Designing a minibinder against a YybH family protein

The target was a YybH family protein from Endozoicomonas, possibly a single domain of it.

Target sequence: MMLINEIFPAVESASRAWRMAFNSGDLIGFSAFYEKNAVLHISPFGSYSGVDEIKAFWQSLIDQDLKVLEYFGIQMTRVAGDQIILRGSWTMNKASGLIHKELWALQDNGYVLMREAELEAVV

Starting binder, 76 residues: MKIDLENFDDVYALLDYAQEYMRNPEISPEEKEEFKKKFKKHFRENFPDEKGVYIEYDSEDGPGYFEFDDDDEDEQ

Structure prediction before any mutation:
Amino acid sequence: MMLINEIFPAVESASRAWRMAFNSGDLIGFSAFYEKNAVLHISPFGSYSGVDEIKAFWQSLIDQDLKVLEYFGIQMTRVAGDQIILRGSWTMNKASGLIHKELWALQDNGYVLMREAELEAVV
Amino acid sequence: MKIDLENFDDVYALLDYAQEYMRNPEISPEEKEEFKKKFKKHFRENFPDEKGVYIEYDSEDGPGYFEFDDDDEDEQ
Repeated sequence: MMLINEIFPAVESASRAWRMAFNSGDLIGFSAFYEKNAVLHISPFGSYSGVDEIKAFWQSLIDQDLKVLEYFGIQMTRVAGDQIILRGSWTMNKASGLIHKELWALQDNGYVLMREAELEAVV
Repeated sequence: MKIDLENFDDVYALLDYAQEYMRNPEISPEEKEEFKKKFKKHFRENFPDEKGVYIEYDSEDGPGYFEFDDDDEDEQ
């Protein structure tokens, strides 16, 4: 069982693994990062509910040659004891923006899963 | 640089301020250690519903961060 004071490293690692999967261009295992009913809000593109829609959105960016996703200036707060809100900035080869929220929730099995993300592309 | 933690009603604005303070190369390591102590005290007093914080920043020696998690909330 994960100690509560280790949840920040777990979320940082999971968020990093998510970015590595995107950057590899292979989203076969992408479902493993998400709660079943996860939601992505990303301006100006819209909202995507459930892992299939979220995966299709990210695949569409890969198909448009968007890559080299990096985060910087990460901040996290622990809320409700079992949830982490991650905020920061992101860059890709052709875009950049803000992470208003990556909400990661601790599961009964000890893993953290993304429940919600609110991102913004800054043109 | 004078540490001014008052007048932050928004936890995210406070985190942004702390992040910029720690990134500033003109602030000595000793001043940064004092800031972290004051920040932790201020955060616990003013944002008790937030159970912990992690802030990543750059430094002259590479990436840095500071964090705390308030395990003391389960103690009297």

All structures here were modeled, and every effect on binding is a prediction drawn from them, not a measurement.

The first candidate was Q19->E/I55->L, and predicted binding weakened sharply. The binder's Q19, on its first helix, had rested against the target's G73 and Q75, hydrogen bonding to the backbone of G73 and to Q75. The binder's I55, on its first strand, had only grazed the target's I74. Glutamate cannot donate a hydrogen bond as glutamine does, which may have mattered, but the replacements came together and the candidate could not be placed reliably on the target. The starting design stayed.

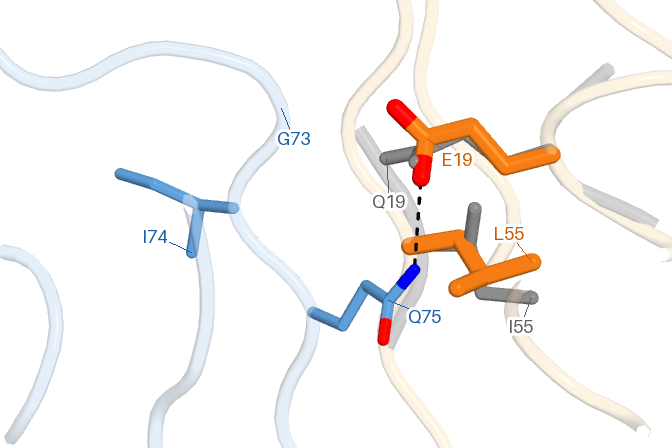
Q19->E/I55->L near the target's G73, I74 and Q75, with old side chains in gray, new ones in orange and target residues in blue. These views use one predicted model apiece and draw its polar contacts as dashes; some don't hold up in repeat predictions, and the text doesn't count them.

The predicted verdict on E50->F was improved binding. In the loop before the binder's first strand, glutamate had made only glancing contact with the target's T77, R78 and V79. Phenylalanine settled against T77 and V79. Valine and the methyl group of threonine offer little to a charged group, so both removing the charge and covering that surface could have helped. This became the best design so far.

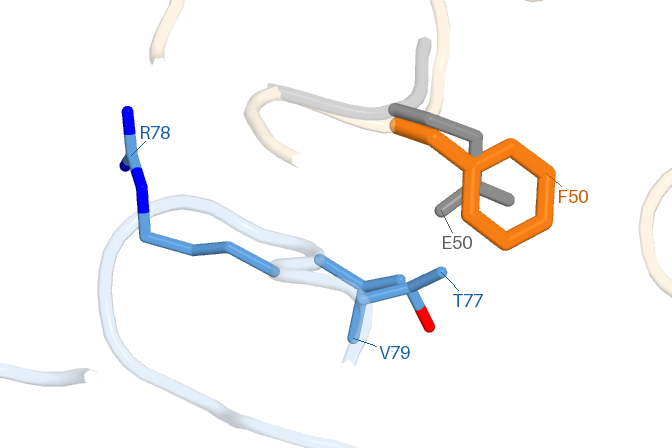
E50->F beside the target's T77, R78 and V79.

In the D16->E variant, the modeled bond with the target was weaker than in the best design so far. Aspartate on the binder's first helix had hydrogen bonded to the target's Q75, which glutamate only brushed. The charge was the same, so the extra methylene probably carried the acidic group out of position. D16 was kept.

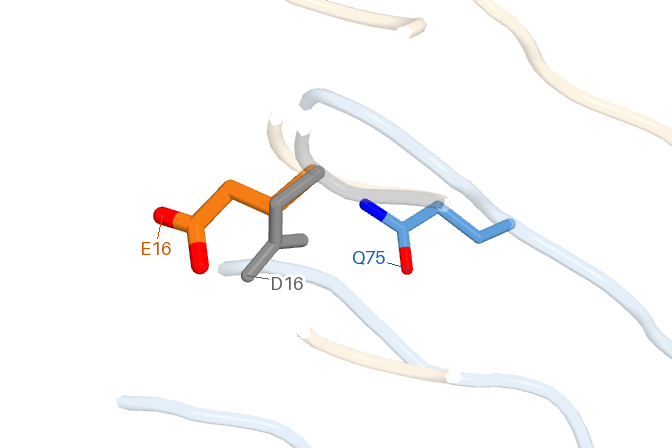
D16->E next to the target's Q75.

Introduced into this binder, Y12->E/D69->E was a neutral change for predicted binding. On the first helix, E12 lay against the target's R87 as tyrosine had, and added a salt bridge to it. On the second strand, E69 preserved the salt bridge to the target's R78 and reached its F8. However, R78 lost a hydrogen bond from the backbone of the binder's K51 and a salt bridge with the binder's D71. Gains and losses may have canceled, and the pair was not adopted.

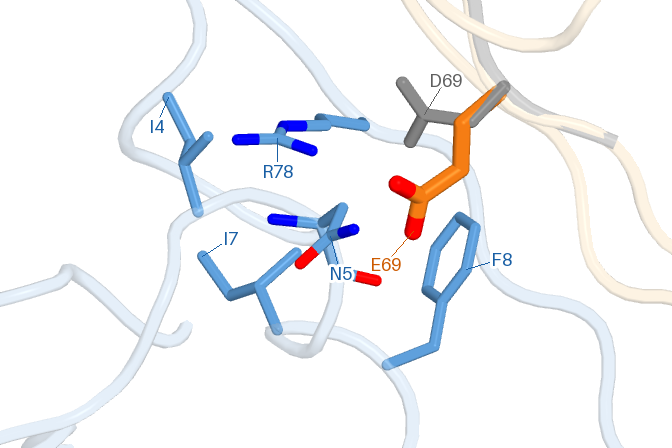
D69->E among the target's I4, N5, I7, F8 and R78.

With K51->E, predicted binding held steady. This binder loop residue still leaned on the target's R78 and still paired with it backbone to backbone, although another hydrogen bond from its backbone to R78 disappeared. Reversing a charge beside an arginine brought no salt bridge, suggesting that the charge here counted for little. Lysine stayed.

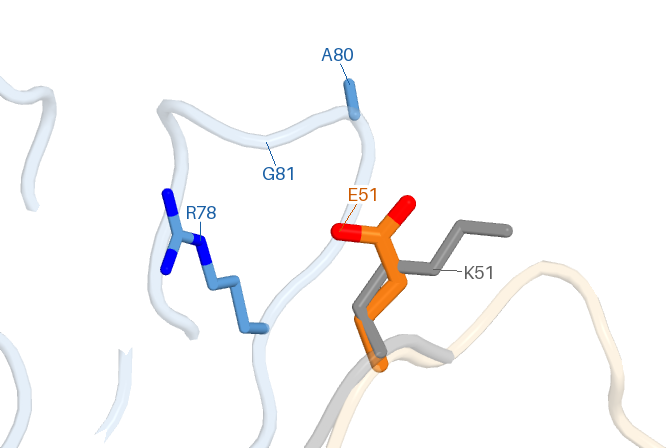
K51->E near the target's R78, A80 and G81.

For G52->I/D70->T, the computed verdict was much worse binding. G52, on the binder's first strand, had formed a backbone hydrogen bond with the backbone of the target's R78. Isoleucine lost it and merely skimmed the target's M76 and T77, while T70, in a binder loop, gave up aspartate's faint contact with R78. The binder's L15 also left the target's Q75, and its K51 lost a hydrogen bond to R78. A branched side chain probably did not fit where glycine had let the chains approach closely, though that replacement was not tested alone. Both were dropped.

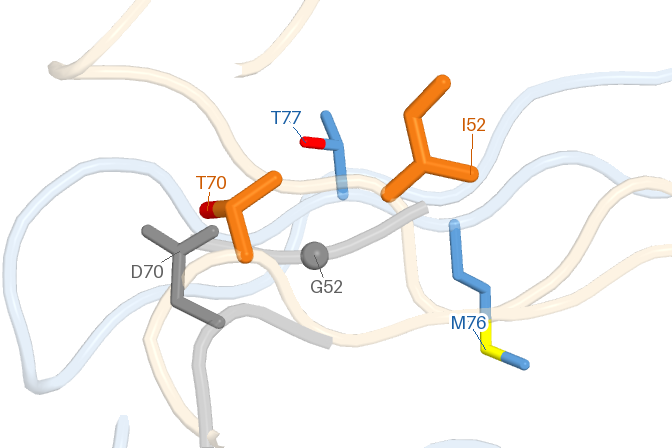
G52->I/D70->T with the target's M76 and T77, the old binder laid onto the new pose.

In the Q19->S/F50->T/V53->L/D69->N variant, the predicted bond with the target was far weaker. Serine at binder position 19 lost glutamine's hold on the target's G73 and Q75, presumably for lack of reach, and T50 contacted the target's T77 but not V79. L53, on the first strand, remained marginal, like the valine before it. N69 traded the salt bridge with the target's R78 for a hydrogen bond and met the target's F8. Losing Q19 was a plausible cause, but the four effects could not be separated, and none of the replacements was kept.

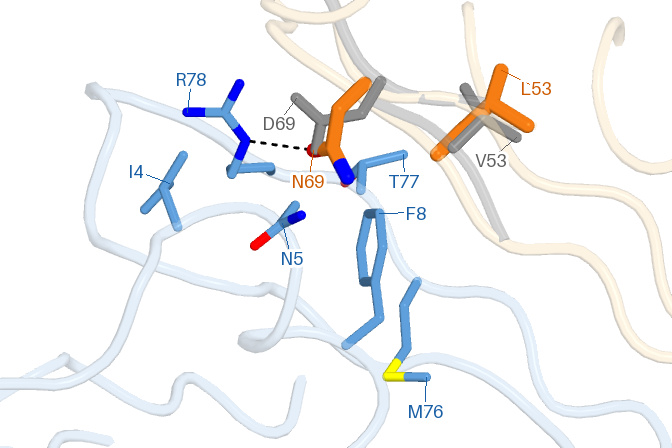
D69->N and V53->L near the target's I4, N5, F8, M76, T77 and R78.

On its own, F50->N was predicted to be a neutral change for binding. Asparagine replaced the ring's contact with the target's T77 and V79 with a hydrogen bond to T77. Elsewhere, the binder's Y12 reached the target's I85, its Y54 reached I74, and its G52 backbone bonded to T77, while its D69 and D71 lost their salt bridges to R78. An aromatic ring was apparently not essential, since threonine can also partner a neutral polar group. F50 nevertheless remained.

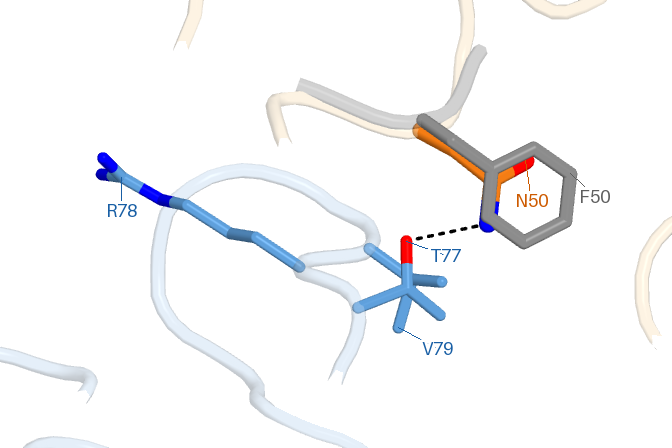
F50->N beside the target's T77, R78 and V79.

With V53->A/Y54->L/E56->D/F68->Y, predicted binding fell steeply, and the model found no trustworthy arrangement of the complex. The binder's V53 and F68 had been peripheral, both grazing the target's F8. Its Y54, however, had lain against the target's F8 and M76 and paired with the M76 backbone, and its E56 had hydrogen bonded to the backbone of the target's I74. Shrinking both of these first-strand residues may have undermined the pairing between binder and target strands, though no single replacement could be blamed. The set was discarded.

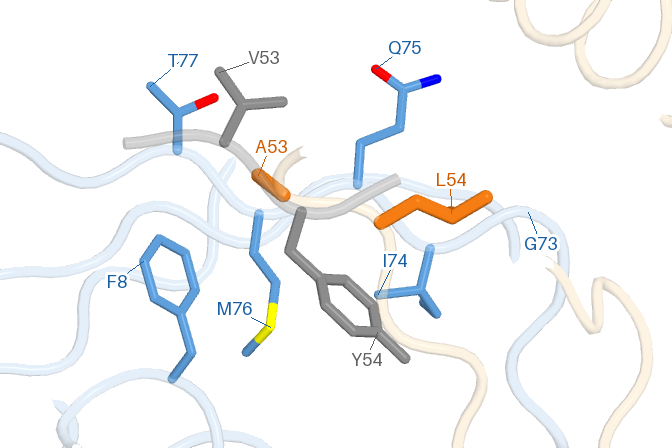
Y54->L and V53->A near the target's F8 and G73 through T77.

The computed verdict on K51->R was steady binding. Like glutamate earlier, arginine kept the backbone pairing and close contact with the target's R78 but lost the additional hydrogen bond. New contacts from the binder's Y12 to the target's I85 and from its G52 to T77 brought no net benefit. Position 51 again looked indifferent to charge, and lysine was retained.

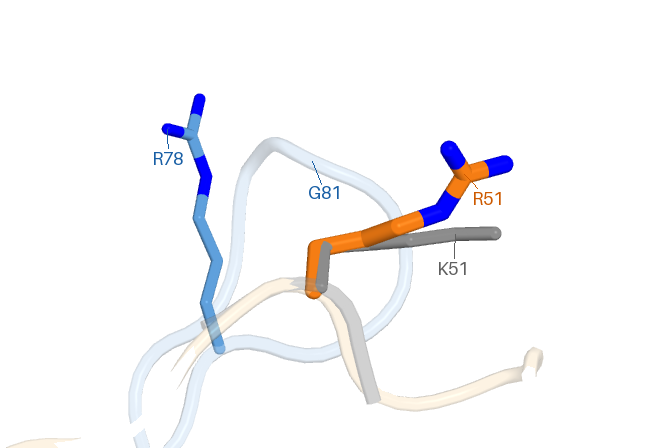
K51->R near the target's R78 and G81.

In the F8->Y/E56->Q variant, the modeled bond with the target was stronger than in the best design so far. The binder's own position 8, on the first helix, had no persistent target contact with either ring. Q56 reproduced glutamate's contacts, resting on the target's I74 and hydrogen bonding to its backbone. An amide can both donate and accept hydrogen bonds and is cheaper to bury than a charge, which might suit this spot, but the contacts did not explain the gain or assign it to either replacement. Both were carried forward.

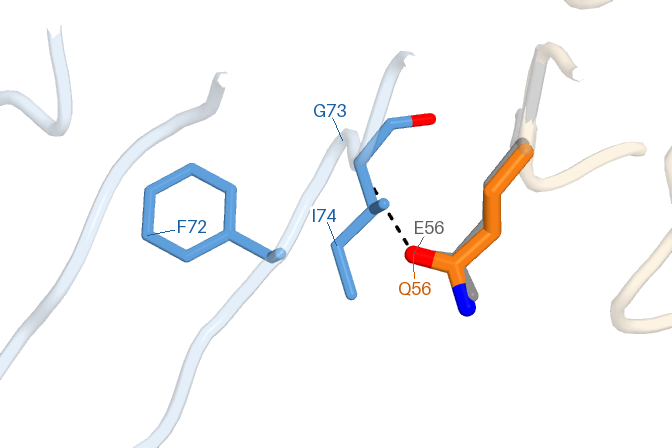
E56->Q beside the target's F72, G73 and I74.

Together, D16->L/R23->Y were a setback for predicted binding. In the best design so far, the binder's D16 hydrogen bonded to the target's Q75 and formed a salt bridge with its R87. Leucine could do neither, and the neighboring L15 lost its contact with Q75 too. Position 23, farther along the same helix, had no lasting target contact before or after. The missing aspartate was the likelier cause, in line with D16->E, and the pair was rejected.

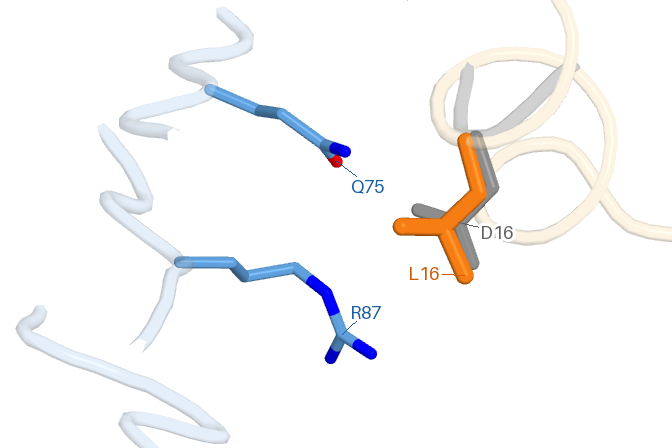
D16->L near the target's Q75 and R87.

With Y12->Q, binding was predicted to weaken. Glutamine on the binder's first helix still lay against the target's R87, but the binder's D71 lost its salt bridge to the target's R78. Glutamine offers arginine neither a broad ring nor an opposite charge, which may have cost something in this setting, although the local contacts did not show why. Y12 stayed in place.

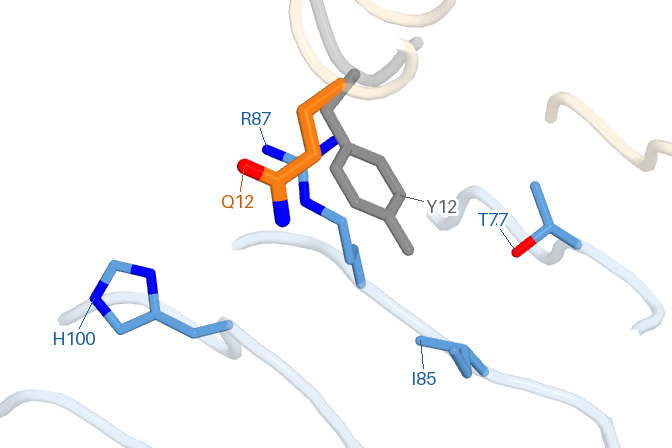
Y12->Q among the target's T77, I85, R87 and H100.

For R23->E/F50->N/V53->I/Y54->E, the predicted verdict was far worse binding, with no dependable placement on the target. The binder's R23 had made no stable contact, its V53 only slight ones, and F50->N had been neutral alone. Suspicion therefore fell on Y54->E, which put a charge where a ring had met the target's nonpolar F8 and M76. That remained an inference, and the candidate was set aside.

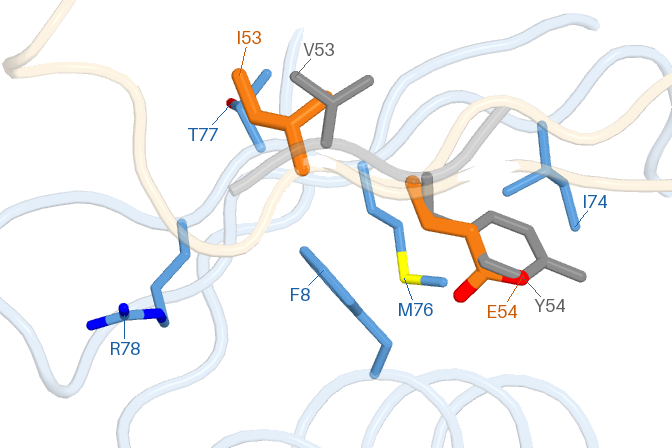
Y54->E and V53->I near the target's F8, I74, M76, T77 and R78, the variant laid onto the earlier design's pose.

In the Q56->A variant, the computed bond with the target was weaker. Alanine on the binder's first strand kept the backbone pairing with the target's I74 and still touched that residue, but lost the side-chain hydrogen bond to its backbone. This suggested that position 56 benefited from a polar side chain long enough to reach the target's main chain. Q56 was kept.

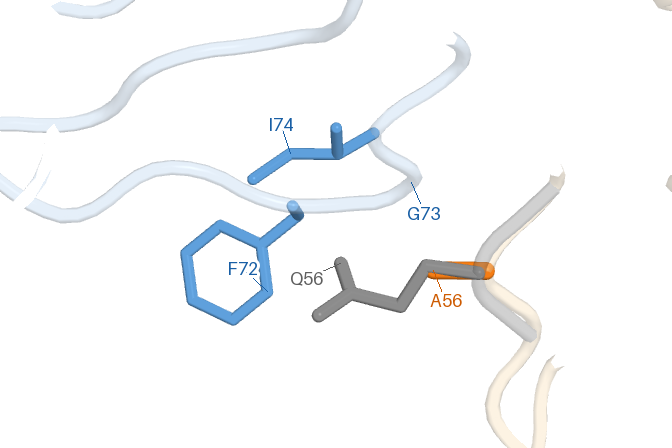
Q56->A beside the target's F72, G73 and I74.

Introduced as a group, Y12->Q/K51->P/E67->A/D69->N was an improvement for predicted binding. The binder's Q12 remained against the target's R87. P51 stayed against the target's R78 but lost the backbone pairing, and A67, on the second strand, gave up a faint contact with the target's F8. N69 exchanged its salt bridge for a hydrogen bond to R78, nestled against R78 and F8, and bonded to the backbone of the target's I4.

That wider network may have helped, and proline may have stiffened the loop, but neither was isolated. Y12->Q had been unfavorable alone and D69->N had appeared in a much poorer candidate, so the credit belonged to the combination. All four entered the best design so far.

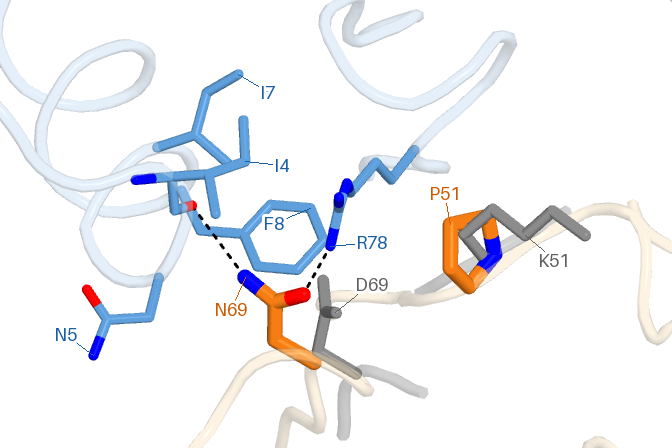
D69->N and K51->P near the target's I4, N5, I7, F8 and R78.

With I3->L/E75->D, modeled binding improved. Near the binder's N terminus, isoleucine had touched the target's V79, whereas leucine lay against its Q83 and L103. Position 75, in the binder's tail, made no consistent target contact either way, and the binder's N69 no longer pressed against the target's R78. Leucine's different branching may have suited the neighboring patch, though a contribution from D75 could not be excluded. Both were adopted.

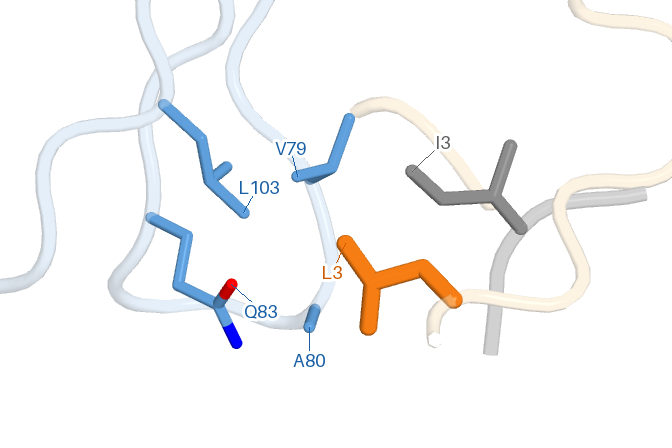
I3->L near the target's V79, A80, Q83 and L103, the old binder laid onto the new pose.

The predicted verdict on F50->I/D70->E was worse binding. The binder's I50 touched the target's T77 but not V79, and E70 only brushed the target's R78, as aspartate had. The binder's N69 regained close contact with R78, but its Y8, which by now rested on the target's T77 and I85, lost both, and its D71 left the target's I4. Isoleucine offered neither phenylalanine's reach nor asparagine's hydrogen bond, a possible explanation, though D70->E may have shared the blame. Neither was kept.

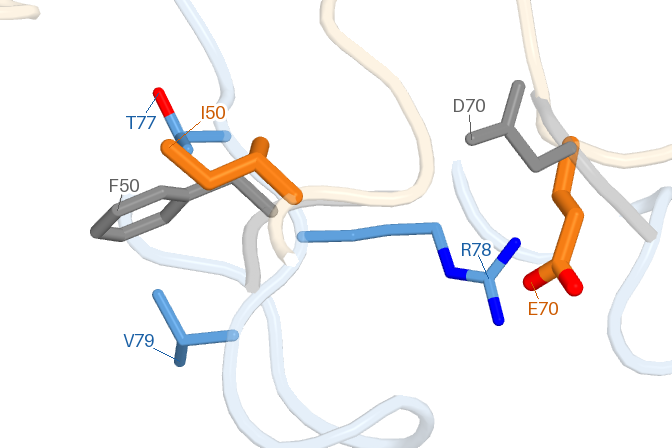
F50->I/D70->E beside the target's T77, R78 and V79.

The best design overall carried I3->L/F8->Y/Y12->Q/E50->F/K51->P/E56->Q/E67->A/D69->N/E75->D. It was predicted to bind far better than the starting design, with a confidently modeled interface.

Final sequence: MKLDLENYDDVQALLDYAQEYMRNPEISPEEKEEFKKKFKKHFRENFPDFPGVYIQYDSEDGPGYFAFNDDDEDDQ

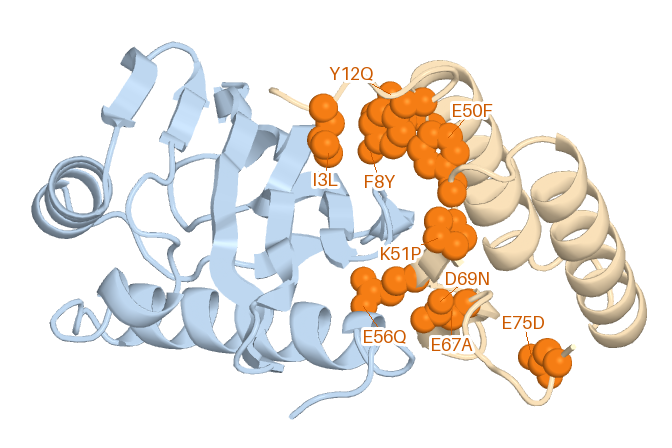
The whole final complex, with the target in pale blue, the binder in pale orange and side chains that differ from the start as orange spheres.

The predictions favored a binder strand paired with the target's backbone at I74, M76 and R78. Along it, they favored glycine at binder position 52, tyrosine at 54 against the target's F8 and M76, and a long polar residue such as glutamine at 56. On the binder's helix, they favored D16 for the target's Q75 and R87 and Q19 for its G73 and Q75, with L15 also against Q75 and Y8 over T77 and I85. Binder position 12 faced R87, and its preferred side chain depended on the accompanying replacements.

Around this core, the preferred design used phenylalanine at binder position 50 to cover the target's T77 and V79, although asparagine did about as well. The binder's L3 and L5 provided nonpolar contact with the target's Q83, L103 and V79, its N69 and D71 engaged I4 and R78, and its position 51 tolerated either charge or, in combination, proline. The predictions argued against lengthening the binder's D16 or trimming its Q56 to alanine. On the less direct evidence of combined replacements, they also disfavored bulk at 52, losing the ring at 54, a nonpolar residue at 16, and a shorter or acidic residue at 19.